# Reading a minibinder interface on an AraC effector-binding domain

The target was an AraC effector-binding domain-containing protein from Jiulongibacter sediminis, and the sequence used may cover just one domain.

Target sequence: MQNPRIENISPKKLVGMMMPMSFQNHNPGPLWSKFMPLRNTIQHRIDHRFVSLQRSPEGLLMSEYTPSTIFEKWALVEVSAFENIPEGMKSFELTEGYYAVFRHVGNTPQGFMKSIGYILNEWLPSSGFHLDNRPHFEVLDEKYDRLNPASEEDIWIPIKK

The site combined a helical stretch of the target from Pro109 to Glu122, strand residues including Gln54, Phe71, Lys73 and His136, and a surface formed by Phe23, Met62, Ser63 and Tyr65. The binder had 63 residues, arranged as three helices and a tail.

Starting binder: VEKAKKFLEKLAENPDPKEVVELFFAMMEELKEEAKKSEEGRKNLELLSQNIIALEALPAGSF

This is the structural model for those sequences.
């Protein structure tokens, strides 16, 4: 895995759909199947990228999680303003901060887990950074293709000093 | 460190995602007992628990 770039982002506005999930019942496909046909109803979208975002429950340490713990999966696009949000969709505000951004190649869950496992267990411990308690997400651009082994996407890991 | 290394070794075997979830939480339960006994145990639990974000991010059937 290549070394990451470090990004310091300003706050961002996003619009999309959310589905609650657990680890034992993890299935994001229905979320995206519902979201994608409606993506062009979103006003003020700033680019063609998608954001796949995960938000942990408040007030629960990761060490307290169980297979039945509920977390949020979001299918989102970035917008410049919150106007006329489509029915069935929600706004999301991403706060400012630092991220380590890794380019992942592959289209299998096994390959993805290897990439993020490396990030968390080898890169992060030796990086001088710590994981920050903010959402983590993937950015899907034109090179993303779930049917292509050469698919590319960015993995965004929230970090702090 | 030992548990995180073992987890990575299992990931290298290209396991089914369900197996990964089961293995991870079994390892977490084991480390919770070690965390009660030492600072090293607490640190190991914290390091392993960060792998929750890998499980949250599983792309299975995105688009």
């Amino acid at each position: 895995m290549q070394n990451p770039r470090i990004e310091n982002i300003s706050p961002k506005k996003l619009v999309g759909m959310m589905m609650p999930m657990s680890f034992q019942n993890h299935n994001p496909g229905p979320l995206w199947s519902k979201f994608m046909p409606l993506r062009n109803t979103i006003q003020h979208r700033i680019d063609h990228r998608f954001v796949s975002l995960q938000r942990s429950p408040e007030g629960l340490l990761m060490s307290e999680y169980t297979p039945s713990t509920i977390f949020e999966k979001w299918a989102l696009v970035e917008v410049s303003a919150f106007e006329n949000i489509p029915e069935g969709m929600k706004s999301f505000e991403l706060t400012e901060g630092y991220y380590a951004v890794f380019r992942h190649v592959g289209n299998t869950p096994q390959g993805f887990m290897k990439s993020i496992g490396y990030i968390l267990n080898e890169w992060l411990p030796s990086s001088g950074f710590h994981l920050d308690n903010r959402p983590h997400f993937e950015v899907l651009d034109e090179k993303y293709d779930r049917l292509n082994p050469a698919s590319e996407e960015d993995i965004w890991i929230p970090i702090k000093k | 460190v030992e548990k995180a290394k073992k987890f990575l070794e299992k990931l290298a075997e290209n396991p089914d995602p369900k197996e990964v979830v089961e293995l991870f939480f079994a390892m977490m339960e084991e480390l919770k007992e070690e965390a009660k006994k030492s600072e090293e145990g607490r640190k190991n639990l914290e390091l392993l628990s960060q792998n929750i974000i890998a499980l949250e991010a599983l792309p299975a059937g995105s688009f």

Every structure and binding effect here was computed from modelled interfaces, and none was measured. Each mutant was made from the incumbent, the best design so far, and compared with it. Replaced residues always belong to the binder, and the partners they touch belong to the target.

## The tail and the end of helix 3

The first mutant combined Pro15Tyr, Pro59Trp and Ala60Asp. Pro15 had made a backbone hydrogen bond to the target's Gln110, Pro59 had rested on Pro109 and Phe112, and Ala60 had grazed Asn27 through Gly29. The prediction flagged it as probably looser than the incumbent. Tyr15 touched Pro109 and Gln110 without the hydrogen bond, while Trp59 traded Pro109 for Asn107. Exchanging rigid prolines for bulky rings may have unsettled both loops.

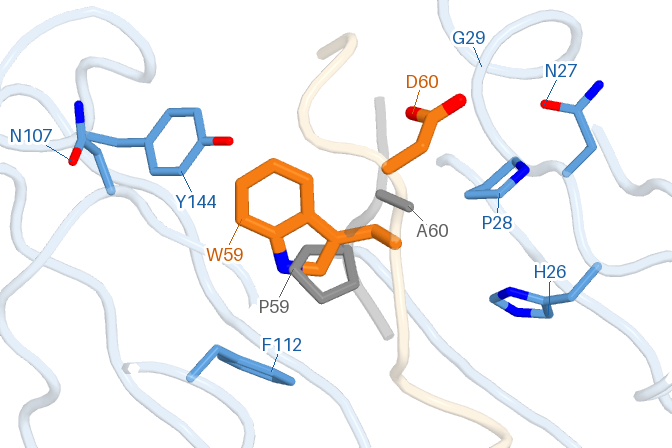
Pro59Trp and Ala60Asp near the target's Asn27, Asn107 and Phe112, with old side chains gray, new ones orange and target residues blue. These views use one predicted model apiece and draw its polar contacts as dashes; only those that persist from model to model count as bonds in the text.

Next came Ala12Gly and Ala57Val, where the alanines had brushed the target's Lys114 and leaned on Phe112, respectively. The change seemed to hurt predicted binding. Val57 still met Phe112, but the binder's Asn14 lost its hydrogen bond to Lys114. Glycine could have loosened helix 1, and branched valine may have fitted poorly at the end of helix 3.

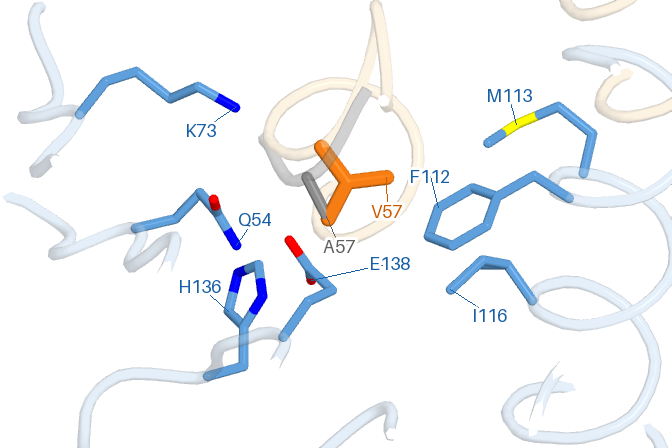
Ala57Val beside the target's Phe112, Ile116 and Glu138.

Glu56Ala and Phe63Ile altered two well-connected residues. Glu56 had lain against the target's Phe23, Gln54 and Phe71, hydrogen bonding to Ser56 and His136 by its side chain and to His26 and Lys73 by its backbone. Phe63 had touched Trp32, Met36, Phe50, Leu140 and Tyr144. The pair amounted to a predicted downgrade. Ala56 lost the side-chain bonds and Ile63 no longer reached Met36 or Phe50, so both sites were plausibly underfilled.

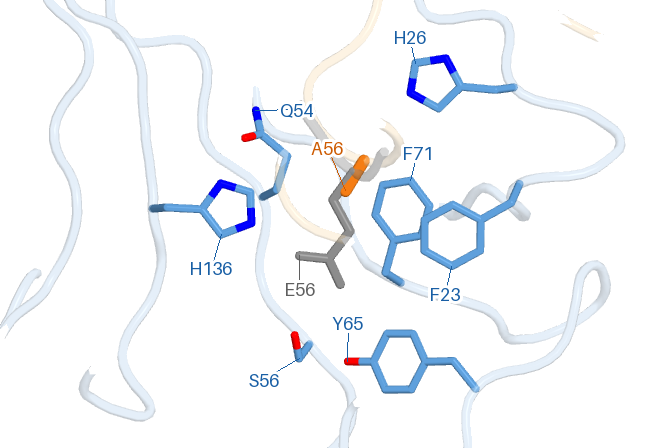
Glu56Ala among the target's Phe23, Ser56, Phe71 and His136.

Ala57Pro and Ala60Ile replaced the alanines next to the target's Phe112 and Pro28. Predicted affinity stayed about as it was, and the incumbent remained. Pro57 met His26 and Pro28, and Ile60 reached Tyr144 and Arg146, while the binder's Glu56 lost hydrogen bonds to His26 and Ser56. Gains and losses may have cancelled.

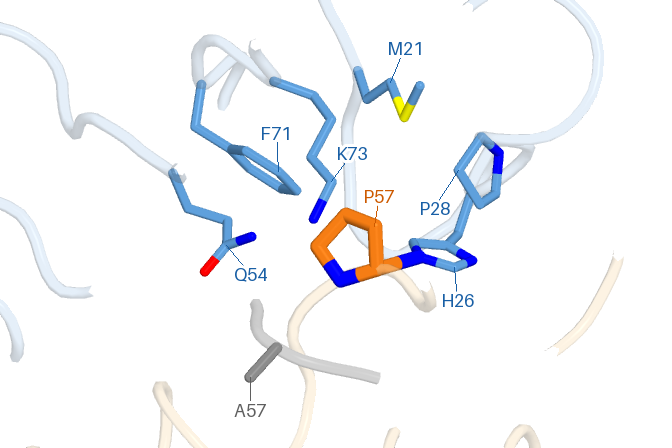
Ala57Pro near the target's His26 and Pro28, with the old binder laid onto the new pose.

Ala54Ser and Leu55Ala changed neighbours that had rested on the target's Ile116 and Phe23, respectively. This mutant's computed binding was weaker than the incumbent's. Both partners were retained, so the contacts alone did not explain it. A hydroxyl beside isoleucine and a smaller side chain against phenylalanine would probably make poorer hydrophobic contact.

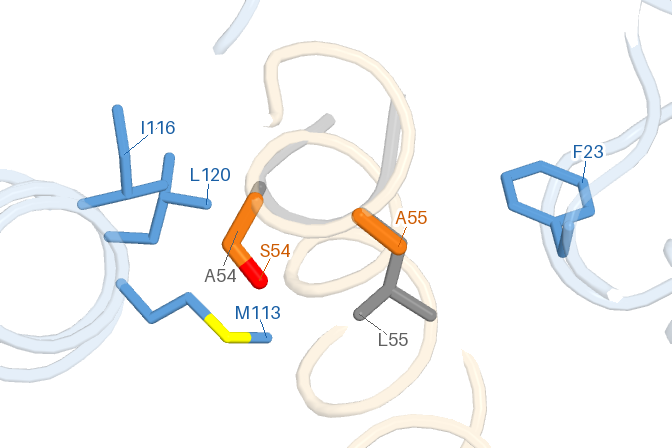
Ala54Ser and Leu55Ala against the target's Phe23 and Ile116.

## Helices 2 and 3 around Phe23 and the strands

Met28Arg, Glu56Met and Ala60Pro acted on the contact with the target's Ser63, the pocket at Phe71 and His136, and the light touch near Pro28. With these introduced, binding was expected to stay about the same, and none was kept. Arg28 hydrogen bonded to the backbone of Met62, Ser63 and Tyr65, and Pro60 settled on Pro28 and Gly29. Met56 filled the pocket without side-chain hydrogen bonds, suggesting that nonpolar contact could substitute for them.

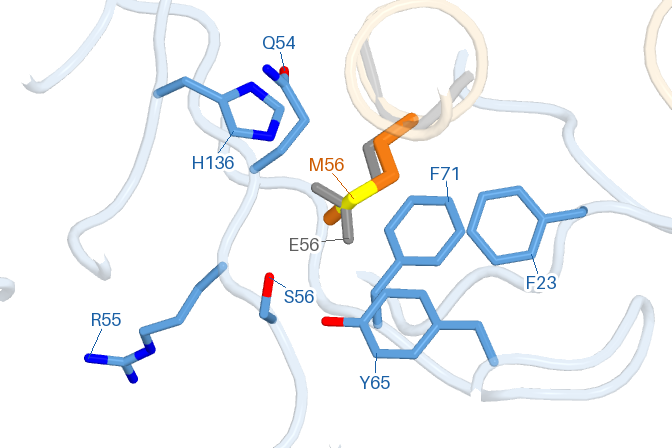
Glu56Met among the target's Phe23, Ser56, Phe71 and His136.

Phe25Lys, Ile52Val and Leu58Ala came together. Phe25 had covered the target's Phe23 and Tyr65 through Pro67, Ile52 had touched Phe23, Met62 and Tyr65, and Leu58 had met Met113 and bonded to Lys73 through its backbone. This mutant was flagged as probably far looser. No reliable bound arrangement emerged, so new contacts could not be read. Charging one hydrophobic position while shrinking two others likely removed too much nonpolar surface.

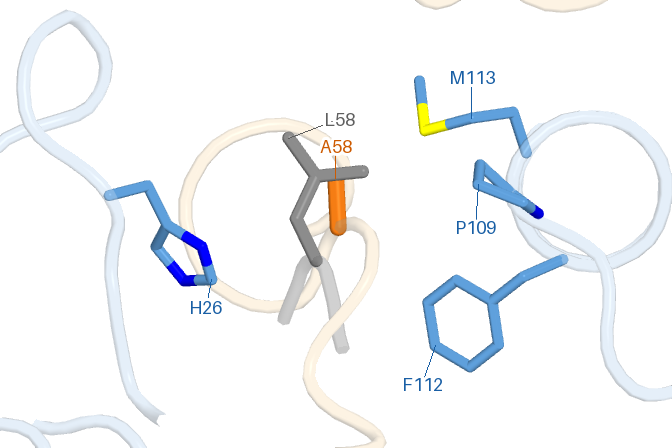
Leu58Ala near the target's Pro109, Phe112 and Met113.

Ser49Pro accompanied another Ala57Val. Ser49 had sat against the target's Met62 and Ser63, and Ala57 against Phe112. The change seemed to hurt predicted binding severely, and the model could not place the binder with confidence. Proline lacks the amide hydrogen needed within a helix, so it may have distorted helix 3, adding to any cost of the valine.

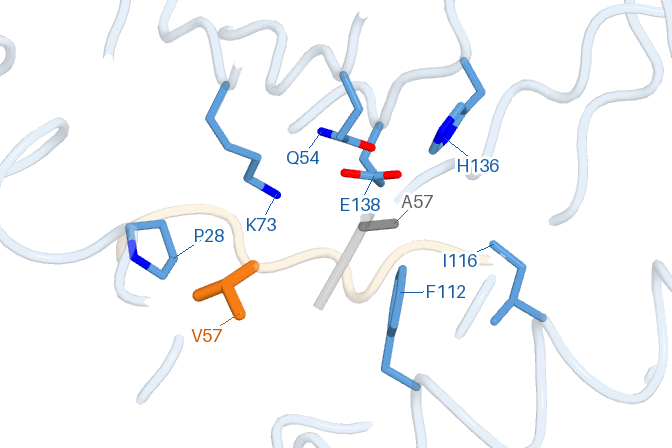
Ala57Val near the target's Phe112 and Ile116, with the mutant laid onto the earlier design's pose.

Glu56Met and Ala60Pro returned, now with Ala57Gly. The old residues had occupied the target's Phe71 pocket, grazed Pro28 and leaned on Phe112, respectively. The set was a predicted upgrade and became the incumbent. Met56 lay against Phe23, Gln54, Phe71 and His136, Pro60 touched Pro28, and the binder's Lys5 gained a hydrogen bond to the Asn121 backbone. Gly57 made only faint contacts and perhaps eased the turn out of the helix. Its role was not isolated, since the earlier mutant with Met56 and Pro60 also carried Arg28.

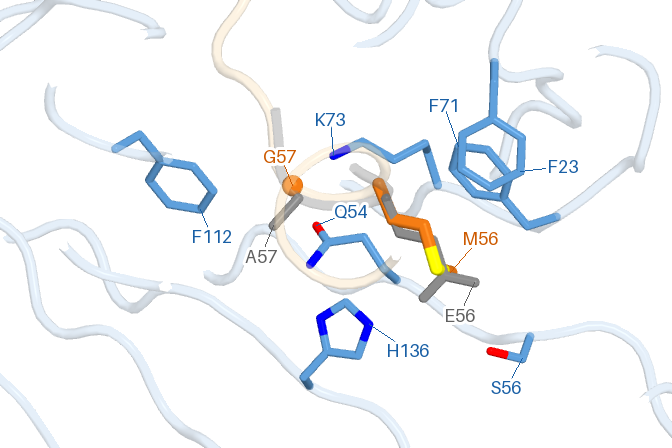
Glu56Met and Ala57Gly near the target's Phe71, Phe112 and His136.

Val21His, Phe25Ile and Gly57Val followed. Val21 and Phe25 had shared the target's Phe23, with Phe25 also spanning Tyr65 through Pro67, while Gly57 had skimmed Phe112. Predicted affinity fell sharply. His21 still touched Phe23, but Ile25 retained only Pro67, and Val57 pressed against Phe112, Ile116 and Glu138. The missing aromatic ring and crowding at position 57 were both plausible causes.

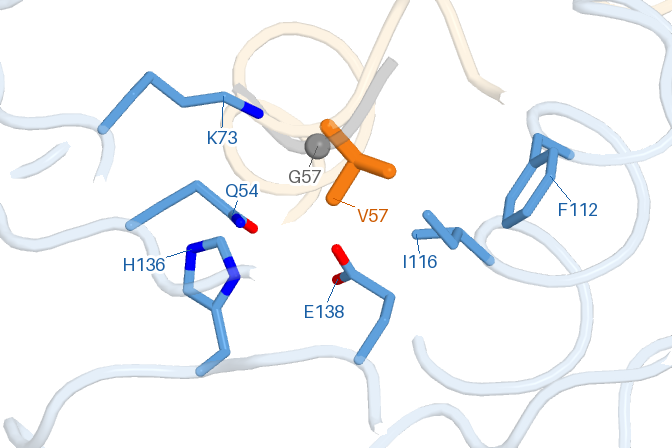
Gly57Val beside the target's Phe112, Ile116 and Glu138.

Another mutant carried Ala54Ile, Met56Ile and Leu58Ala. Ala54 had touched the target's Met113 and Ile116, Met56 had filled the Phe71 pocket, and Leu58 had covered Pro109 and Met113. Its computed binding was weaker than the incumbent's. Ile54 added Gly117, Ile56 kept the same partners, and Ala58 lost its hold on Pro109 and Met113. The stiff, branched isoleucines may have fitted less comfortably, though the replacements could not be separated.

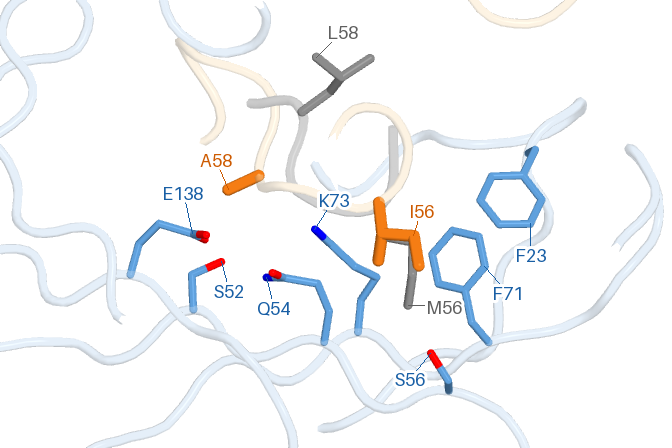
Met56Ile and Leu58Ala near the target's Phe23, Phe71 and Lys73.

## The rim and the outer surface

Asn14Arg, Gln50Tyr and Ile52Thr changed a backbone hydrogen bond partner of the target's Gln110, a neighbour of Leu131, and the residue against Phe23, Met62 and Tyr65. With these introduced, binding was expected to weaken. Arg14 only brushed Gln110, Tyr50 stayed on Leu131, and Thr52 lost Met62. A smaller, polar residue probably suited that hydrophobic patch less well.

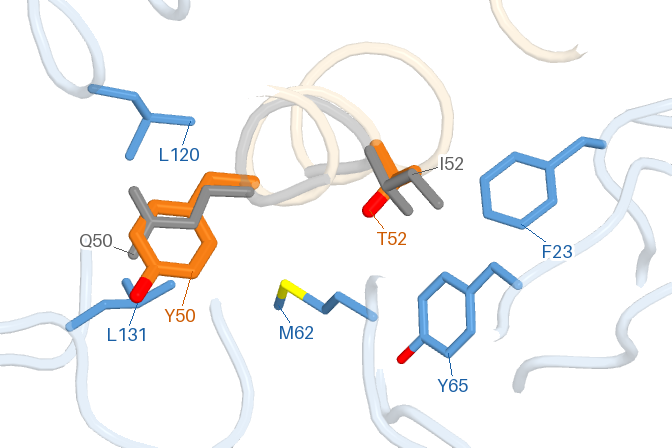
Ile52Thr and Gln50Tyr near the target's Met62, Tyr65 and Leu131.

Lys37Ile and Lys43Glu replaced lysines in helices 2 and 3 that had made no lasting contact with the target. The mutant was flagged as probably tighter and became the incumbent. Neither new residue engaged the target, so the contacts offered no explanation. An effect on the binder's own fold or overall charge was possible.

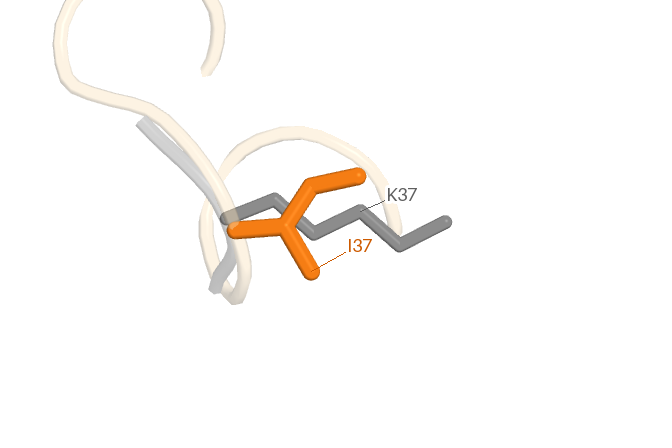
Lys37Ile, with no target residue close enough to be drawn.

Val21Met, Asn51Ile and Phe63Met were then combined. Val21 had touched the target's Phe23, Asn51 had hydrogen bonded to Asn121, and Phe63 had rested on Trp32 with a backbone bond to Arg146. The change seemed to do large damage to predicted binding. Met21 reached further, to Gln24 and Pro67, but Ile51 lost the hydrogen bond and Met63 merely grazed His26. The binder's Lys5 also left Asn121, so anchors at both edges of the site appeared to have slipped.

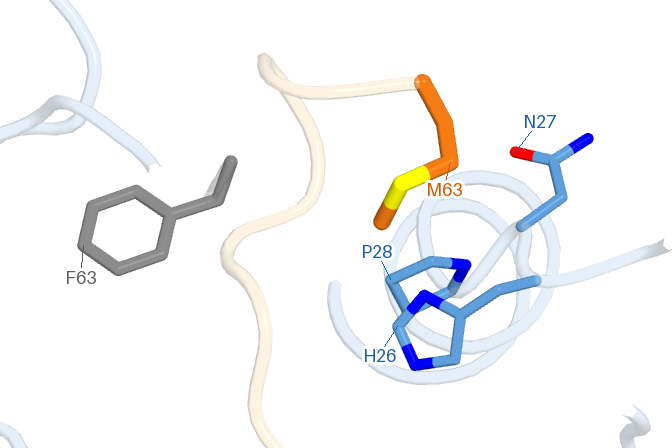
Phe63Met near the target's His26, Asn27 and Pro28, with the old binder laid onto the new pose.

## The Met113 face and the Phe71 pocket

Ala12Leu, Val20Trp and Met56Phe enlarged residues lying against the target's Lys114, Met113 and Phe71 pocket, respectively. Together they were a large predicted downgrade. Leu12 added Gln110 and Met113, Trp20 added Pro109 and Gln110, and Phe56 added Tyr65, while the binder's Leu58 lost Met113. The extra bulk may have pushed the surfaces out of register, a reminder that more contacts need not mean a better fit.

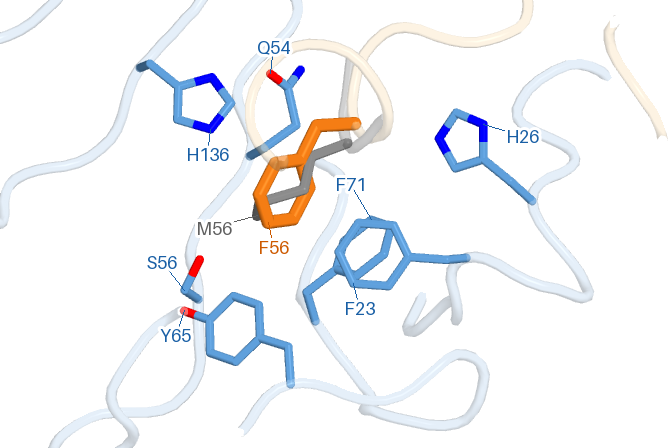
Met56Phe among the target's Phe23, Tyr65, Phe71 and His136.

Leu11Gln, Ile53Glu and Leu55Ala altered three hydrophobic residues. Leu11 had touched the target's Met113, Leu55 had touched Phe23, and Ile53 had nestled among Met62, Ile116, Leu120, Leu131 and His136. Predicted affinity dropped steeply, and no trustworthy placement was found. Burying a carboxylate in Ile53's largely nonpolar pocket would be costly, although the other replacements could have contributed.

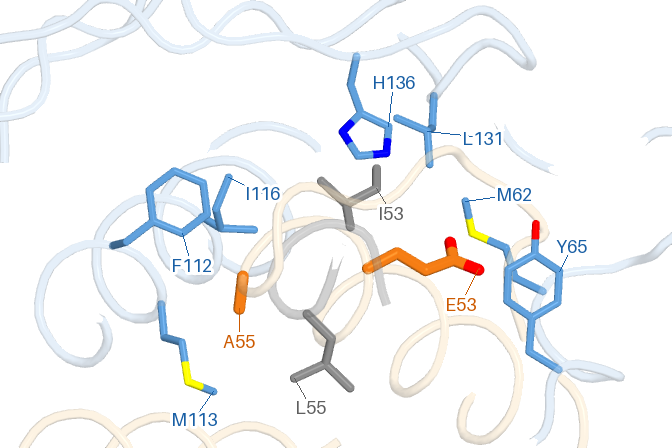
Ile53Glu and Leu55Ala near the target's Met62, Ile116 and Leu131, with the mutant laid onto the earlier design's pose.

Glu13Ser, Leu47Met and Leu58Glu changed residues that had brushed the target's Gln110 and Lys114, touched Asn121, and covered Pro109 and Met113, respectively. Computed binding was on par with the incumbent's, which stayed in place. Ser13 and Met47 kept the same partners, while Glu58 left Met113 and lay loosely near Lys73. Leucine was therefore apparently dispensable at position 58, which cautioned against blaming Ala58 alone for the earlier losses.

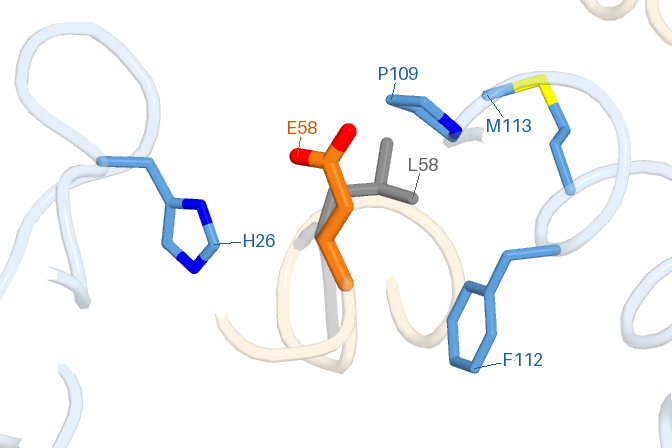
Leu58Glu near the target's His26, Pro109, Phe112 and Met113.

Met27Phe, Met56Gln and Pro60Glu replaced a residue with no stable target contact, the occupant of the Phe71 pocket, and a proline grazing the target's Tyr144. With these introduced, binding was expected to stay about the same, and none was kept. Phe27 remained uninvolved, Glu60 touched Pro28, and Gln56 filled the pocket while restoring hydrogen bonds to Ser56 and His136. Length and flexibility seemed to matter more there than polarity.

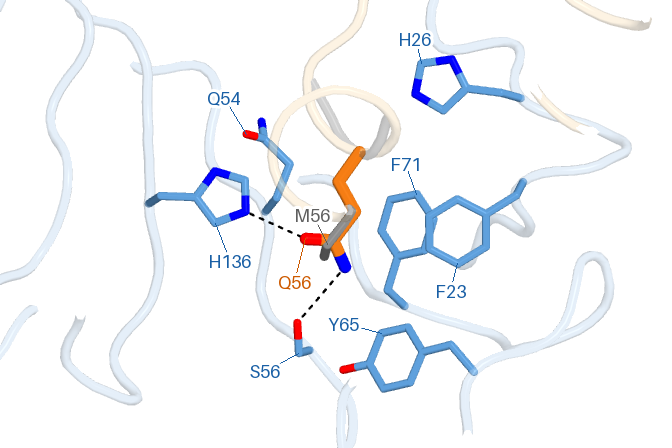
Met56Gln among the target's Ser56, Phe71 and His136.

## What the target asked of a binder

The best design carried Lys37Ile, Lys43Glu, Glu56Met, Ala57Gly and Ala60Pro. It was predicted to bind better than the start, with a confidently modelled interface.

Final binder: VEKAKKFLEKLAENPDPKEVVELFFAMMEELKEEAKISEEGRENLELLSQNIIALMGLPPGSF

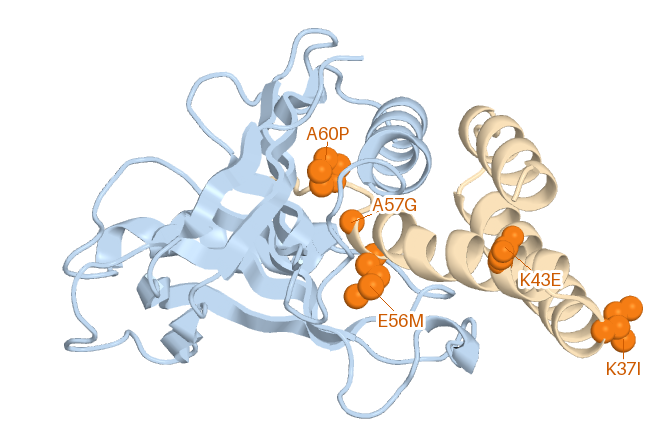
The whole final complex, with the target pale blue, the binder pale orange and side chains that differ from the start as orange spheres.

The predictions favored a hydrophobic core centred on helix 3. The binder's Ile53 filled the pocket around the target's Leu120 and Leu131, while Phe25, Ile52 and Leu55 covered the target's Phe23, the first two also reaching Tyr65. Modest nonpolar residues at binder positions 11, 20 and 54 suited the target's Met113. At the edges, the better designs kept Asn51 bonded to the target's Asn121 and aromatic Phe63 against its Trp32.

Binder position 56 did best with a long, unbranched side chain, whether methionine, glutamine or glutamate, and its backbone bonded to the target's His26 and Lys73. Position 57 accepted glycine, alanine or proline, whereas every mutant with valine there fared worse. Positions 58 and 60 were more forgiving.

Because replacements always came in groups, these preferences remained inferences. The predictions argued against charging or shrinking the hydrophobic core, putting proline in the middle of helix 3, and adding bulk where the surfaces already met.